Mutational analysis of a nanobody against a DUF465 protein

The nanobody covers a helical surface of a DUF465 domain-containing protein from Betaproteobacteria, where leucines lie among acidic and basic side chains. All structures and binding changes described here come from computation, and none was measured experimentally.

Target sequence: MTMSDPYHTQLQARIEALASEHRDLERLIGQLVETPVPDTLRLRRLKKRKLLVKDQLTALQRELAPDVRA

Starting nanobody: QVQLVESGGGSVQAGGSLRLSCAASGRTDDTYAMAWFRQAPGKERENVAVILIDTGITYYAESVKGRFTISRDNAKNTVYLQMNSLKPEDTAVYYCAASKDVRGREGNPSDYNYWGQGTQVTVSS

The two are predicted to dock like this:
């Protein structure tokens, strides 16, 4: 893959954005679990969003990675 | 239901600044993303900026990077668009929009189900 391939550059940028959001959701979920009386509806929503972000991240990573057996 | 009300539009000379506000009300607790879009006469509606509500992550159209800033007031369910160094090509109706779907990060209008009425921004040379 080359730096001049706009499709791969855009795909890598999307992957980096999703990875960053996933890390931020993990951090936020961790903070909420440490609260003495956590908001269970918000926590459930954030966990669902984290799973959806991870699914998109995995799909894009597969699209970028060559399926080549060396 | 989410209701969105924009304000802050108006006329300015090129190089000037405006700040748009978007107040959200209704069932906002599961909103994933809010965004600003704009539509100039005869053109398709285009994304200007996106903010992810839970994380605060922001995205910008290339044409506005460095000049526009999207931000959120956590206490008021209000999103802002600070527009600096305005150019005549920024003239458009600006819309606030909200999405409850994680695809809203991409800034596609079809992923946004809640829209404000729009506010006119006019930049004269």
């Amino acid at each position: 893959m080359t730096m001049s391939d706009p499709y791969h550059t855009q795909l890598q940028a999307r992957i980096e954005a999703l990875a960053s959001e996933h890390r931020d959701l993990e951090r936020l979920i961790g903070q909420l679990v440490e609260t003495p009386v956590p908001d269970t509806l918000r926590l459930r929503r954030l966990k669902k969003r984290k799973l959806l972000v991870k699914d998109q991240l995995t799909a894009l990573q597969r699209e970028l990675a060559p399926d080549v057996r060396a | 239901q989410v209701q969105l009300v924009e304000s802050g539009g108006g006329s300015v000379q090129a190089g000037g600044s405006l700040r748009l506000s978007c107040a959200a009300s209704g069932r906002t607790d599961d909103t994933y993303a809010m965004a600003w879009f704009r539509q100039a006469p005869g053109k398709e509606r285009e994304n200007v900026a996106v903010i992810l509500i839970d994380t605060g992550i922001t995205y910008y159209a290339e044409s506005v990077k460095g000049r526009f800033t999207i931000s959120r007031d956590n206490a008021k369910n209000t999103v802002y668009l600070q527009m600096n160094s305005l150019k005549p090509e920024d003239t458009a109706v600006y819309y606030c929009a909200a999405s409850k779907d994680v695809r809203g990060r991409e800034g596609n209008p079809s992923d946004y189900n809640y829209w404000g009425q729009g506010t006119q921004v006019t930049v004269s040379s």

Residues are numbered sequentially along each chain, without an antibody numbering scheme, and every mutation is in the nanobody. Initially, CDR1 lies by the target's Arg45 and Arg49, CDR2 runs along the stretch from Ala17 to Leu25, and CDR3 reaches Arg14, Leu18 and Gln56. All three loops meet the target's Glu21. Each variant is made from the best design so far and compared with it.

The first mutation, I57R, replaces a CDR2 isoleucine resting against the target's Glu21. Computed binding goes up. Arg57 lies against the target's Ser20 and forms a salt bridge with Asp24, while the nanobody's Asp54 gains one with the target's Arg42. A long, positive side chain probably suits this acidic patch better than a hydrocarbon does. The mutation is carried forward.

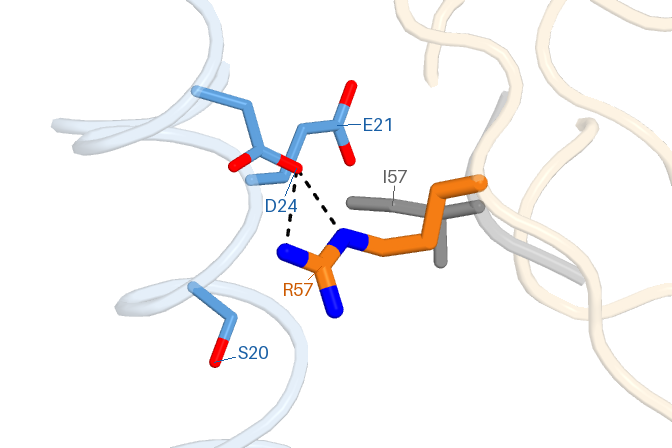
I57R beside the target's Ser20, Glu21 and Asp24, with the old side chain in gray, the new one in orange and target residues in blue. These views use one predicted model apiece and draw its polar contacts as dashes; the discussion ignores those that don't recur across predictions.

D30H/T31S/Y32D alters CDR1. Asp30 leans on the target's Arg45 and hydrogen-bonds to Arg49 through its backbone, Thr31 grazes Arg49, and Tyr32 touches Arg49 and hydrogen-bonds to Glu21. The variant is predicted to bind far worse. It cannot be placed reliably, so its contacts are unknown, although an aspartate facing the target's Glu21 could be repelled.

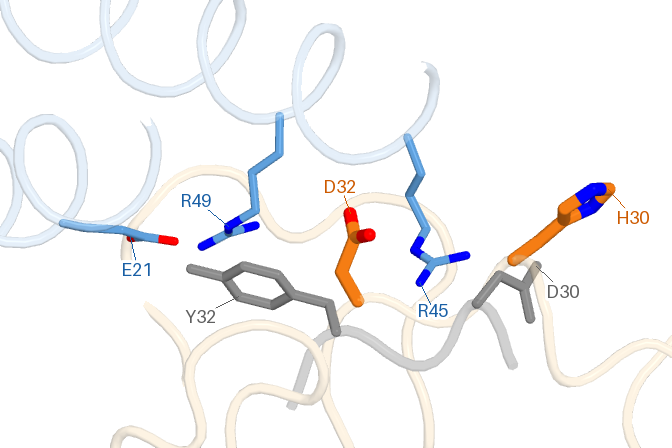
Y32D and D30H with the target's Glu21, Arg45 and Arg49.

D30E/Y32F/L52F/D54S again changes Asp30 and Tyr32, together with Leu52, which touches the target's Glu21, and Asp54, which pairs with its Arg42 and Arg49 and contacts Leu46. Computed binding goes down sharply, leaving no dependable model of the complex. Removing the tyrosine hydroxyl and the charge of Asp54 may both contribute.

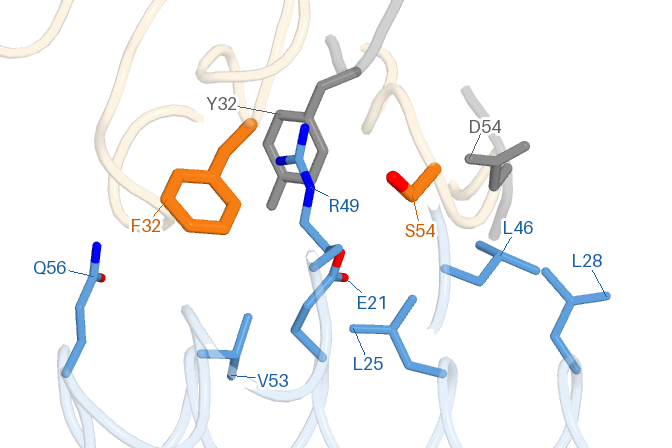
D54S and Y32F among target residues including Glu21, Leu46 and Arg49.

D30Y/T31E/Y59M changes the two CDR1 residues beside the target's Arg45 and Arg49, and a CDR2 tyrosine lying on its Ala17. This combination is predicted to bind worse. Its position is uncertain, but a glutamate at 31 apparently does not compensate for the other changes.

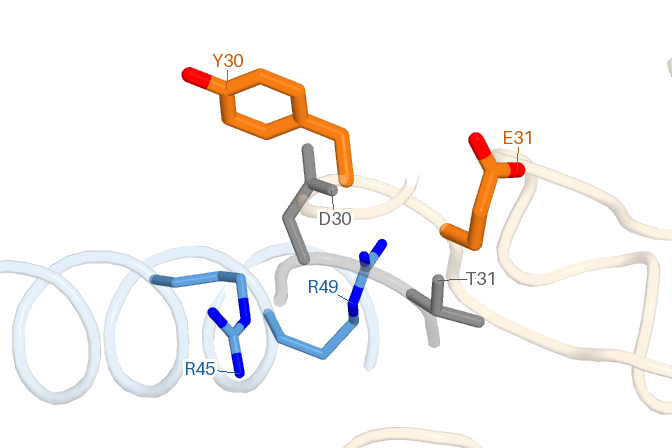
D30Y and T31E near the target's Arg45 and Arg49.

In T31I/R57I/E106L, the residues replaced are Thr31, at the edge of the target's Arg49, and Arg57 and Glu106, which form salt bridges with its Asp24 and Arg14. Computed binding goes down steeply. No reliable arrangement emerges, and undoing I57R is likely to be part of the cost.

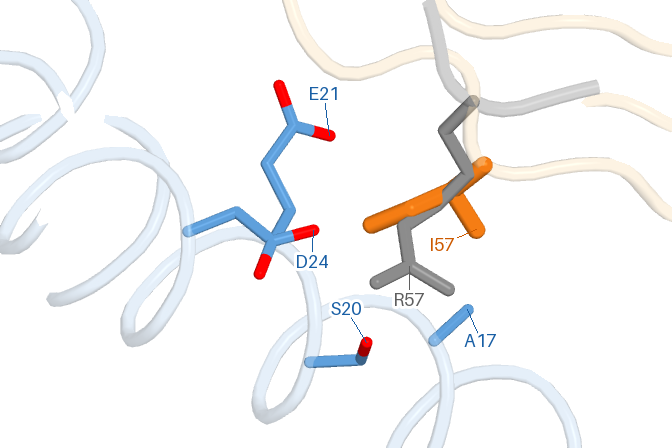
R57I with the target's Ala17, Ser20, Glu21 and Asp24.

D29F/L52T/R57G replaces Asp29, whose backbone bonds to the target's Arg45, along with Leu52 by the target's Glu21 and Arg57 by its Asp24. The variant is predicted to bind worse. Phe29 keeps the backbone bond, which needs no particular side chain, but Thr52 only brushes Glu21 and Gly57 makes no consistent contact. The weakened CDR2 contacts are the likely cause.

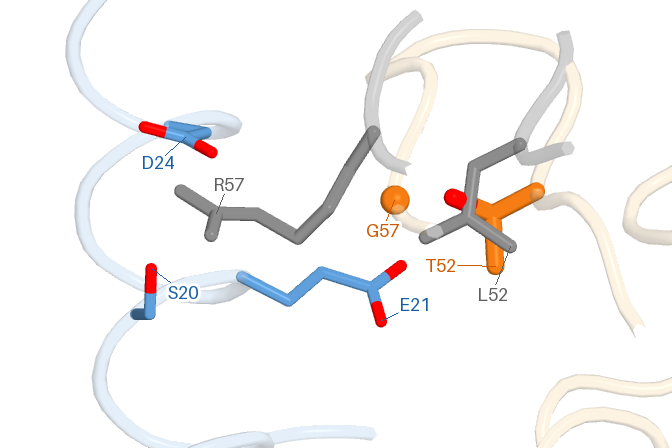
R57G and L52T opposite the target's Ser20, Glu21 and Asp24.

R57Y/R103G/E106V changes the partners of the target's Asp24 and Arg14, plus Arg103, a CDR3 residue just within reach of its Gln56. A large drop in computed binding follows, with no trustworthy placement. Tyrosine cannot supply the charge of Arg57, which may explain some of the drop.

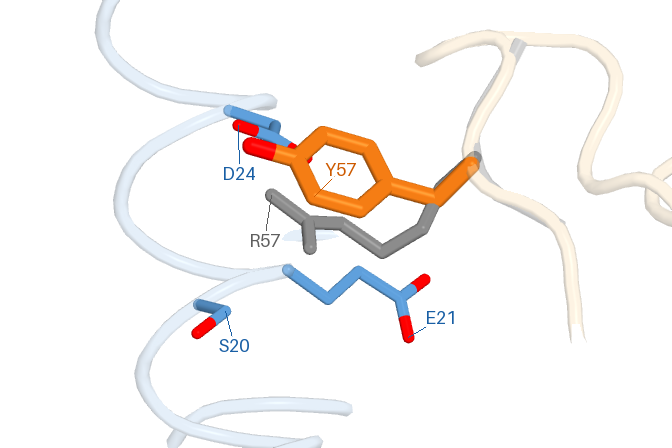
R57Y by the target's Ser20, Glu21 and Asp24, with the variant overlaid on the earlier design's pose.

D30H/L52I/Y59A acts on residues that contact the target's Arg45, Glu21 and Ala17, respectively. It is predicted to bind much worse. With the complex unresolved, the loss of a negative charge at 30 cannot be separated from the two CDR2 changes.

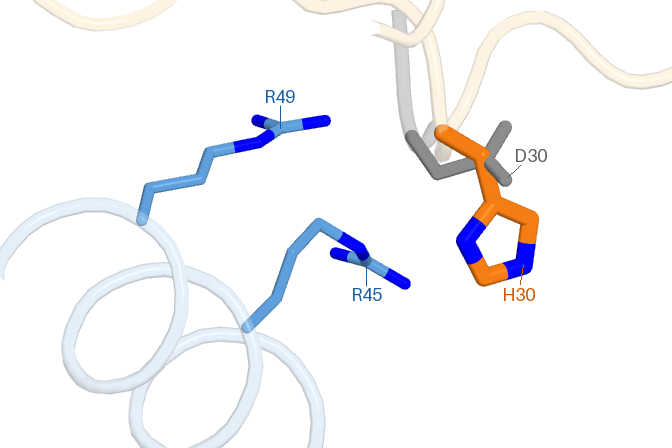
D30H near the target's Arg45 and Arg49, superimposed on the earlier design's pose.

D29S/D54G/Y59H involves the backbone contact with the target's Arg45, the salt bridges to its Arg42 and Arg49, and the ring over its Ala17. Computed binding goes down markedly. The new contacts cannot be read, but glycine leaves position 54 with nothing to offer those arginines.

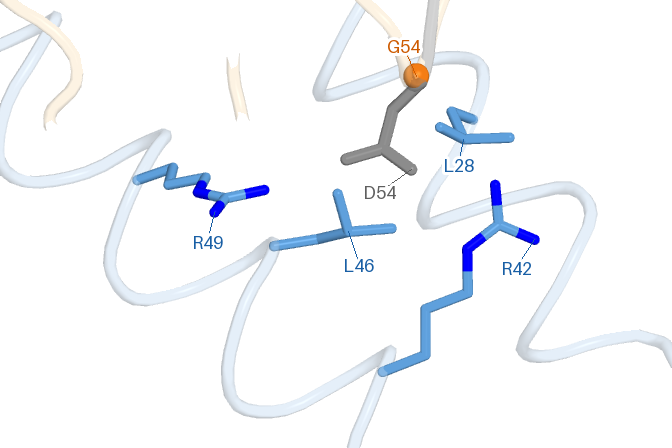
D54G with the target's Leu28, Arg42, Leu46 and Arg49, shown in the earlier design's pose.

D54L/R57I/E106G replaces three charged residues, paired with the target's Arg42 and Arg49, its Asp24, and its Arg14. The result is predicted to bind far worse and has no well-defined orientation. Leucine might suit the target's nearby Leu46, but probably cannot make up for the missing charge pairs.

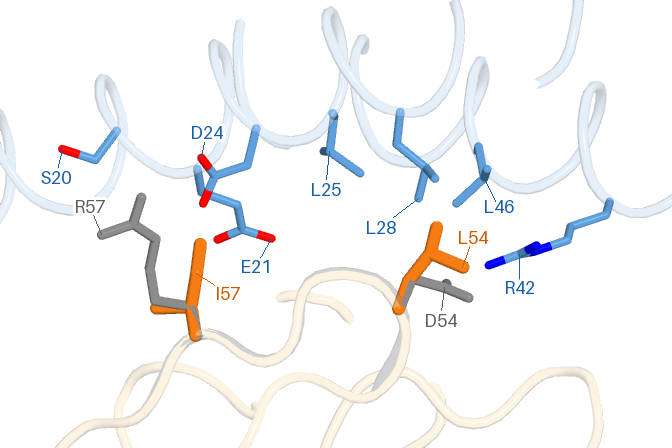
D54L and R57I, overlaid on the earlier design's pose, with target residues including Asp24, Arg42 and Leu46.

D29Q/R57Q/K100N/R105Y changes Asp29 by the target's Arg45, Arg57 by its Asp24, and two CDR3 residues with marginal contacts, Lys100 to Arg49 and Arg105 to Leu18 and Glu21. Computed binding goes down a long way. The placement is doubtful, though neutral glutamine at 57 is a plausible contributor.

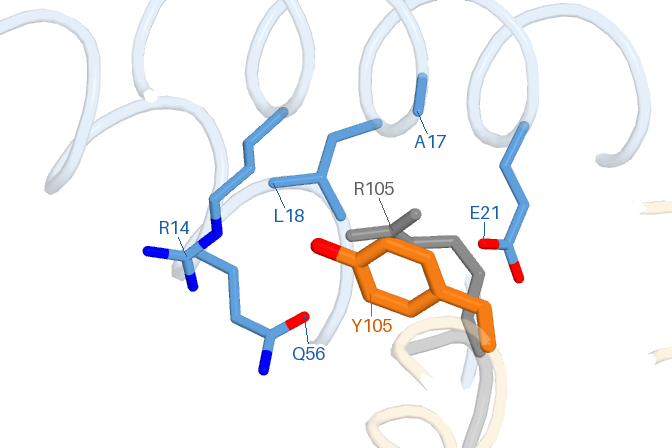
R105Y, in the earlier design's pose, near target residues including Ala17, Leu18 and Glu21.

T55D/V102G/R105L changes Arg105 again, with Thr55, which rests on the target's Asp24 and Leu25, and Val102, which rests on the target's Arg49 and Leu52. The variant is predicted to bind much worse, and no credible complex is obtained. An aspartate beside the target's Asp24 could be repelled, and glycine gives up the valine's hydrophobic surface.

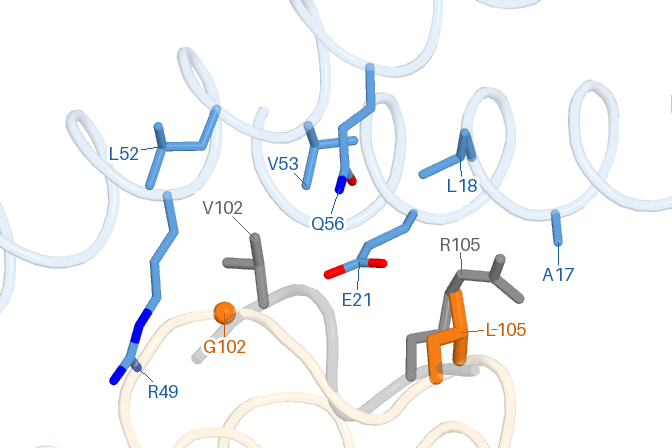
R105L and V102G, superimposed on the earlier design's pose, with target residues including Leu18, Arg49 and Leu52.

D30T changes only the aspartate that lies against the target's Arg45 and bonds through its backbone to Arg49. Computed binding goes down. The complex is again uncertain, but here the loss belongs to one position. Threonine lacks the negative charge that suits these arginines, and its branching may disturb the loop.

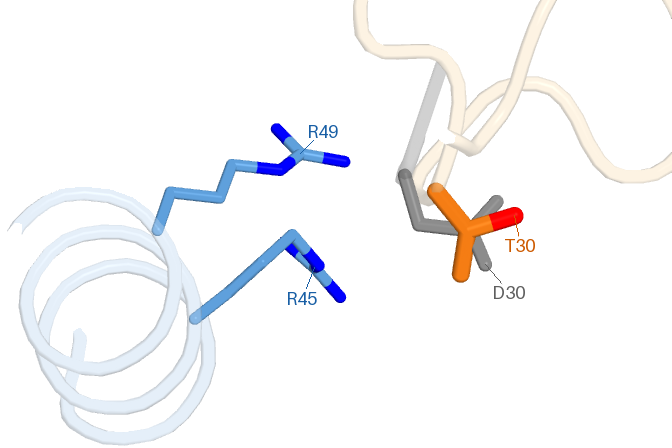
D30T beside the target's Arg45 and Arg49, overlaid on the earlier design's pose.

Y32Q/T55N/R57N puts amides in place of residues that contact the target's Glu21, Asp24 and their neighbours. It is predicted to bind far worse, without a settled position on the target. Amides can form hydrogen bonds, but presumably replace neither the ring at 32 nor the charge at 57.

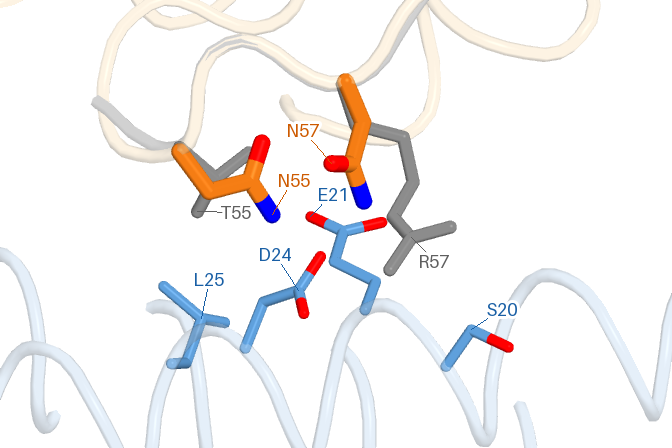
T55N and R57N, shown in the earlier design's pose, with the target's Ser20, Glu21, Asp24 and Leu25.

D29R/R105L/E106F changes Asp29, with its backbone bond to the target's Arg45, Arg105, which skims Leu18 and Glu21, and Glu106, the partner of Arg14. Computed binding goes up. Leu105 settles against the target's Ala17 and Leu18, and Phe106 against Arg14, Leu18, Gln56 and Leu60, while Arg29 only grazes Arg45 and Arg49. The nanobody's Asp54 trades the target's Arg42 for Arg45, Thr31 gains a backbone bond to Arg49, and Asp30 loses its contact with Arg45.

Covering the target's leucines probably outweighs the lost salt bridge to Arg14, although no mutation is tested alone. R105L also appeared in a variant with much lower computed binding, so its companions matter. All three mutations are kept.

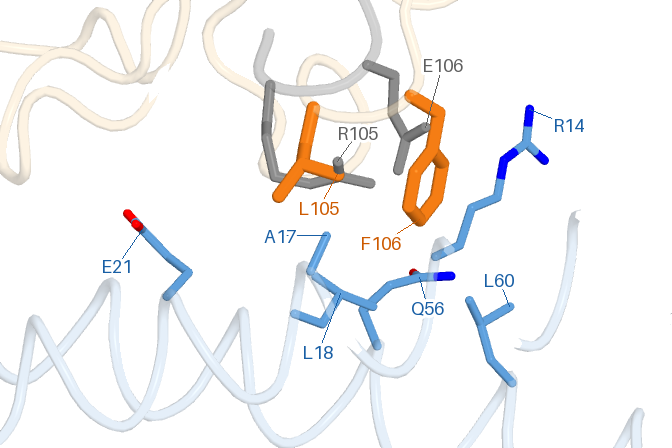
R105L and E106F with the target's Arg14, Ala17, Leu18, Glu21, Gln56 and Leu60.

Y32L/V102L/L105F replaces Tyr32, hydrogen-bonded to the target's Glu21, Val102, against the target's Leu52 and Val53, and Leu105, against its Ala17 and Leu18. This variant is predicted to bind far worse. No dependable structure shows why, but leucine cannot make the tyrosine's hydrogen bond, and the larger CDR3 residues may crowd the interface.

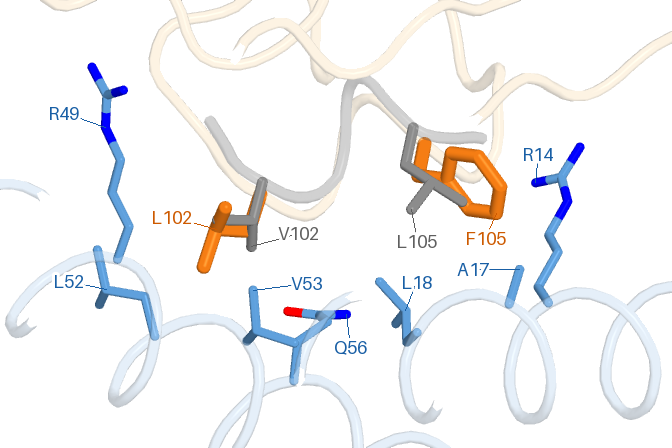
V102L and L105F among target residues including Ala17, Leu18, Leu52 and Val53.

R29D/D54L/R57I/R103G changes Arg29, at the fringe of the target's Arg45 and Arg49, Asp54, paired with both, Arg57, paired with its Asp24, and Arg103, now against its Gln56. Computed binding goes down heavily, and the placement is unreliable. The CDR2 salt bridges seem to matter even with the more hydrophobic CDR3.

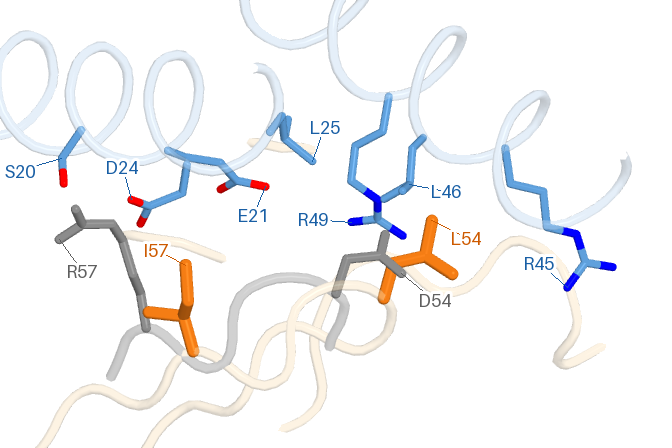
D54L and R57I with target residues including Asp24, Arg45, Leu46 and Arg49.

Y32W/L52S/T55S/N108S changes three residues around the target's Glu21: Tyr32 and Thr55 now both hydrogen-bond to it, and the nanobody's Leu52 rests against it. The fourth, Asn108, lightly touches the target's Arg14. The variant is predicted to bind better and is retained. Trp32 keeps the hydrogen bond and spreads over the target's Arg49, Leu52 and Val53, the latter two no longer touched by the nanobody's Val102. Ser52 adds a hydrogen bond to Glu21, Ser55 preserves one, and Ser108 has no lasting contact. A larger ring and an extra donor for the carboxylate plausibly explain the gain, though their contributions cannot be separated.

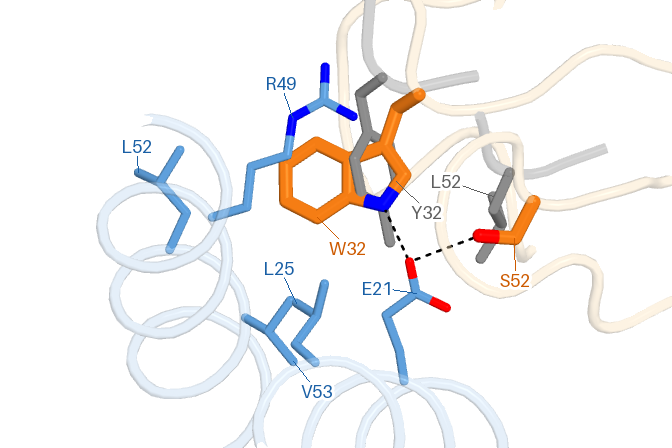
Y32W and L52S with the target's Glu21, Leu25, Arg49, Leu52 and Val53.

The best design overall is therefore D29R/Y32W/L52S/T55S/I57R/R105L/E106F/N108S. It has a confidently modelled interface and is predicted to bind far better than the starting nanobody.

Final sequence: QVQLVESGGGSVQAGGSLRLSCAASGRTRDTWAMAWFRQAPGKERENVAVISIDSGRTYYAESVKGRFTISRDNAKNTVYLQMNSLKPEDTAVYYCAASKDVRGLFGSPSDYNYWGQGTQVTVSS

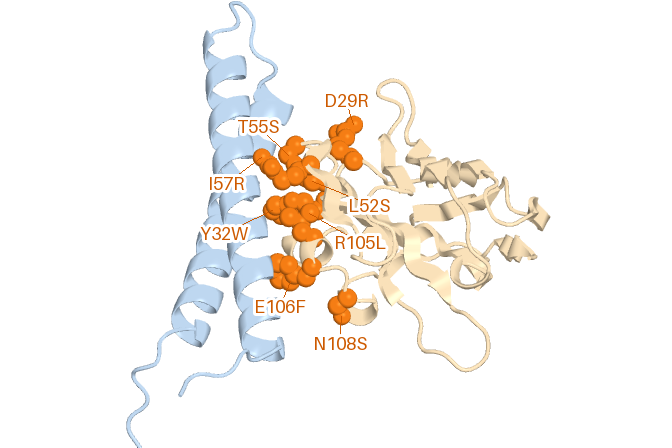
The final complex, with the target in pale blue, the nanobody in pale orange and side chains that differ from the start as orange spheres.

The predictions favor a binder that matches the target's charges and covers its leucines. Arginine at 57 faces the target's Asp24, and aspartate at 54 faces its Arg45 and Arg49, with Asp30 and Thr31 bonding to Arg49 through their backbones. The target's Glu21 is best served by hydrogen-bond donors, namely a large aromatic at 32 and small hydroxyl-bearing residues at 52 and 55. Leucine at 105 and phenylalanine at 106 suit the surface from the target's Arg14 to Glu21, and Tyr59 covers its Ala17.

Only the preferences for Arg57 and Asp30 rest on single mutations, and the others are inferred from combinations. On that evidence, the predictions argue against replacing Asp30, neutralizing 54 or 57, placing acidic residues near the target's Glu21 and Asp24, or giving position 32 a side chain that lacks either a ring or a hydrogen-bond donor.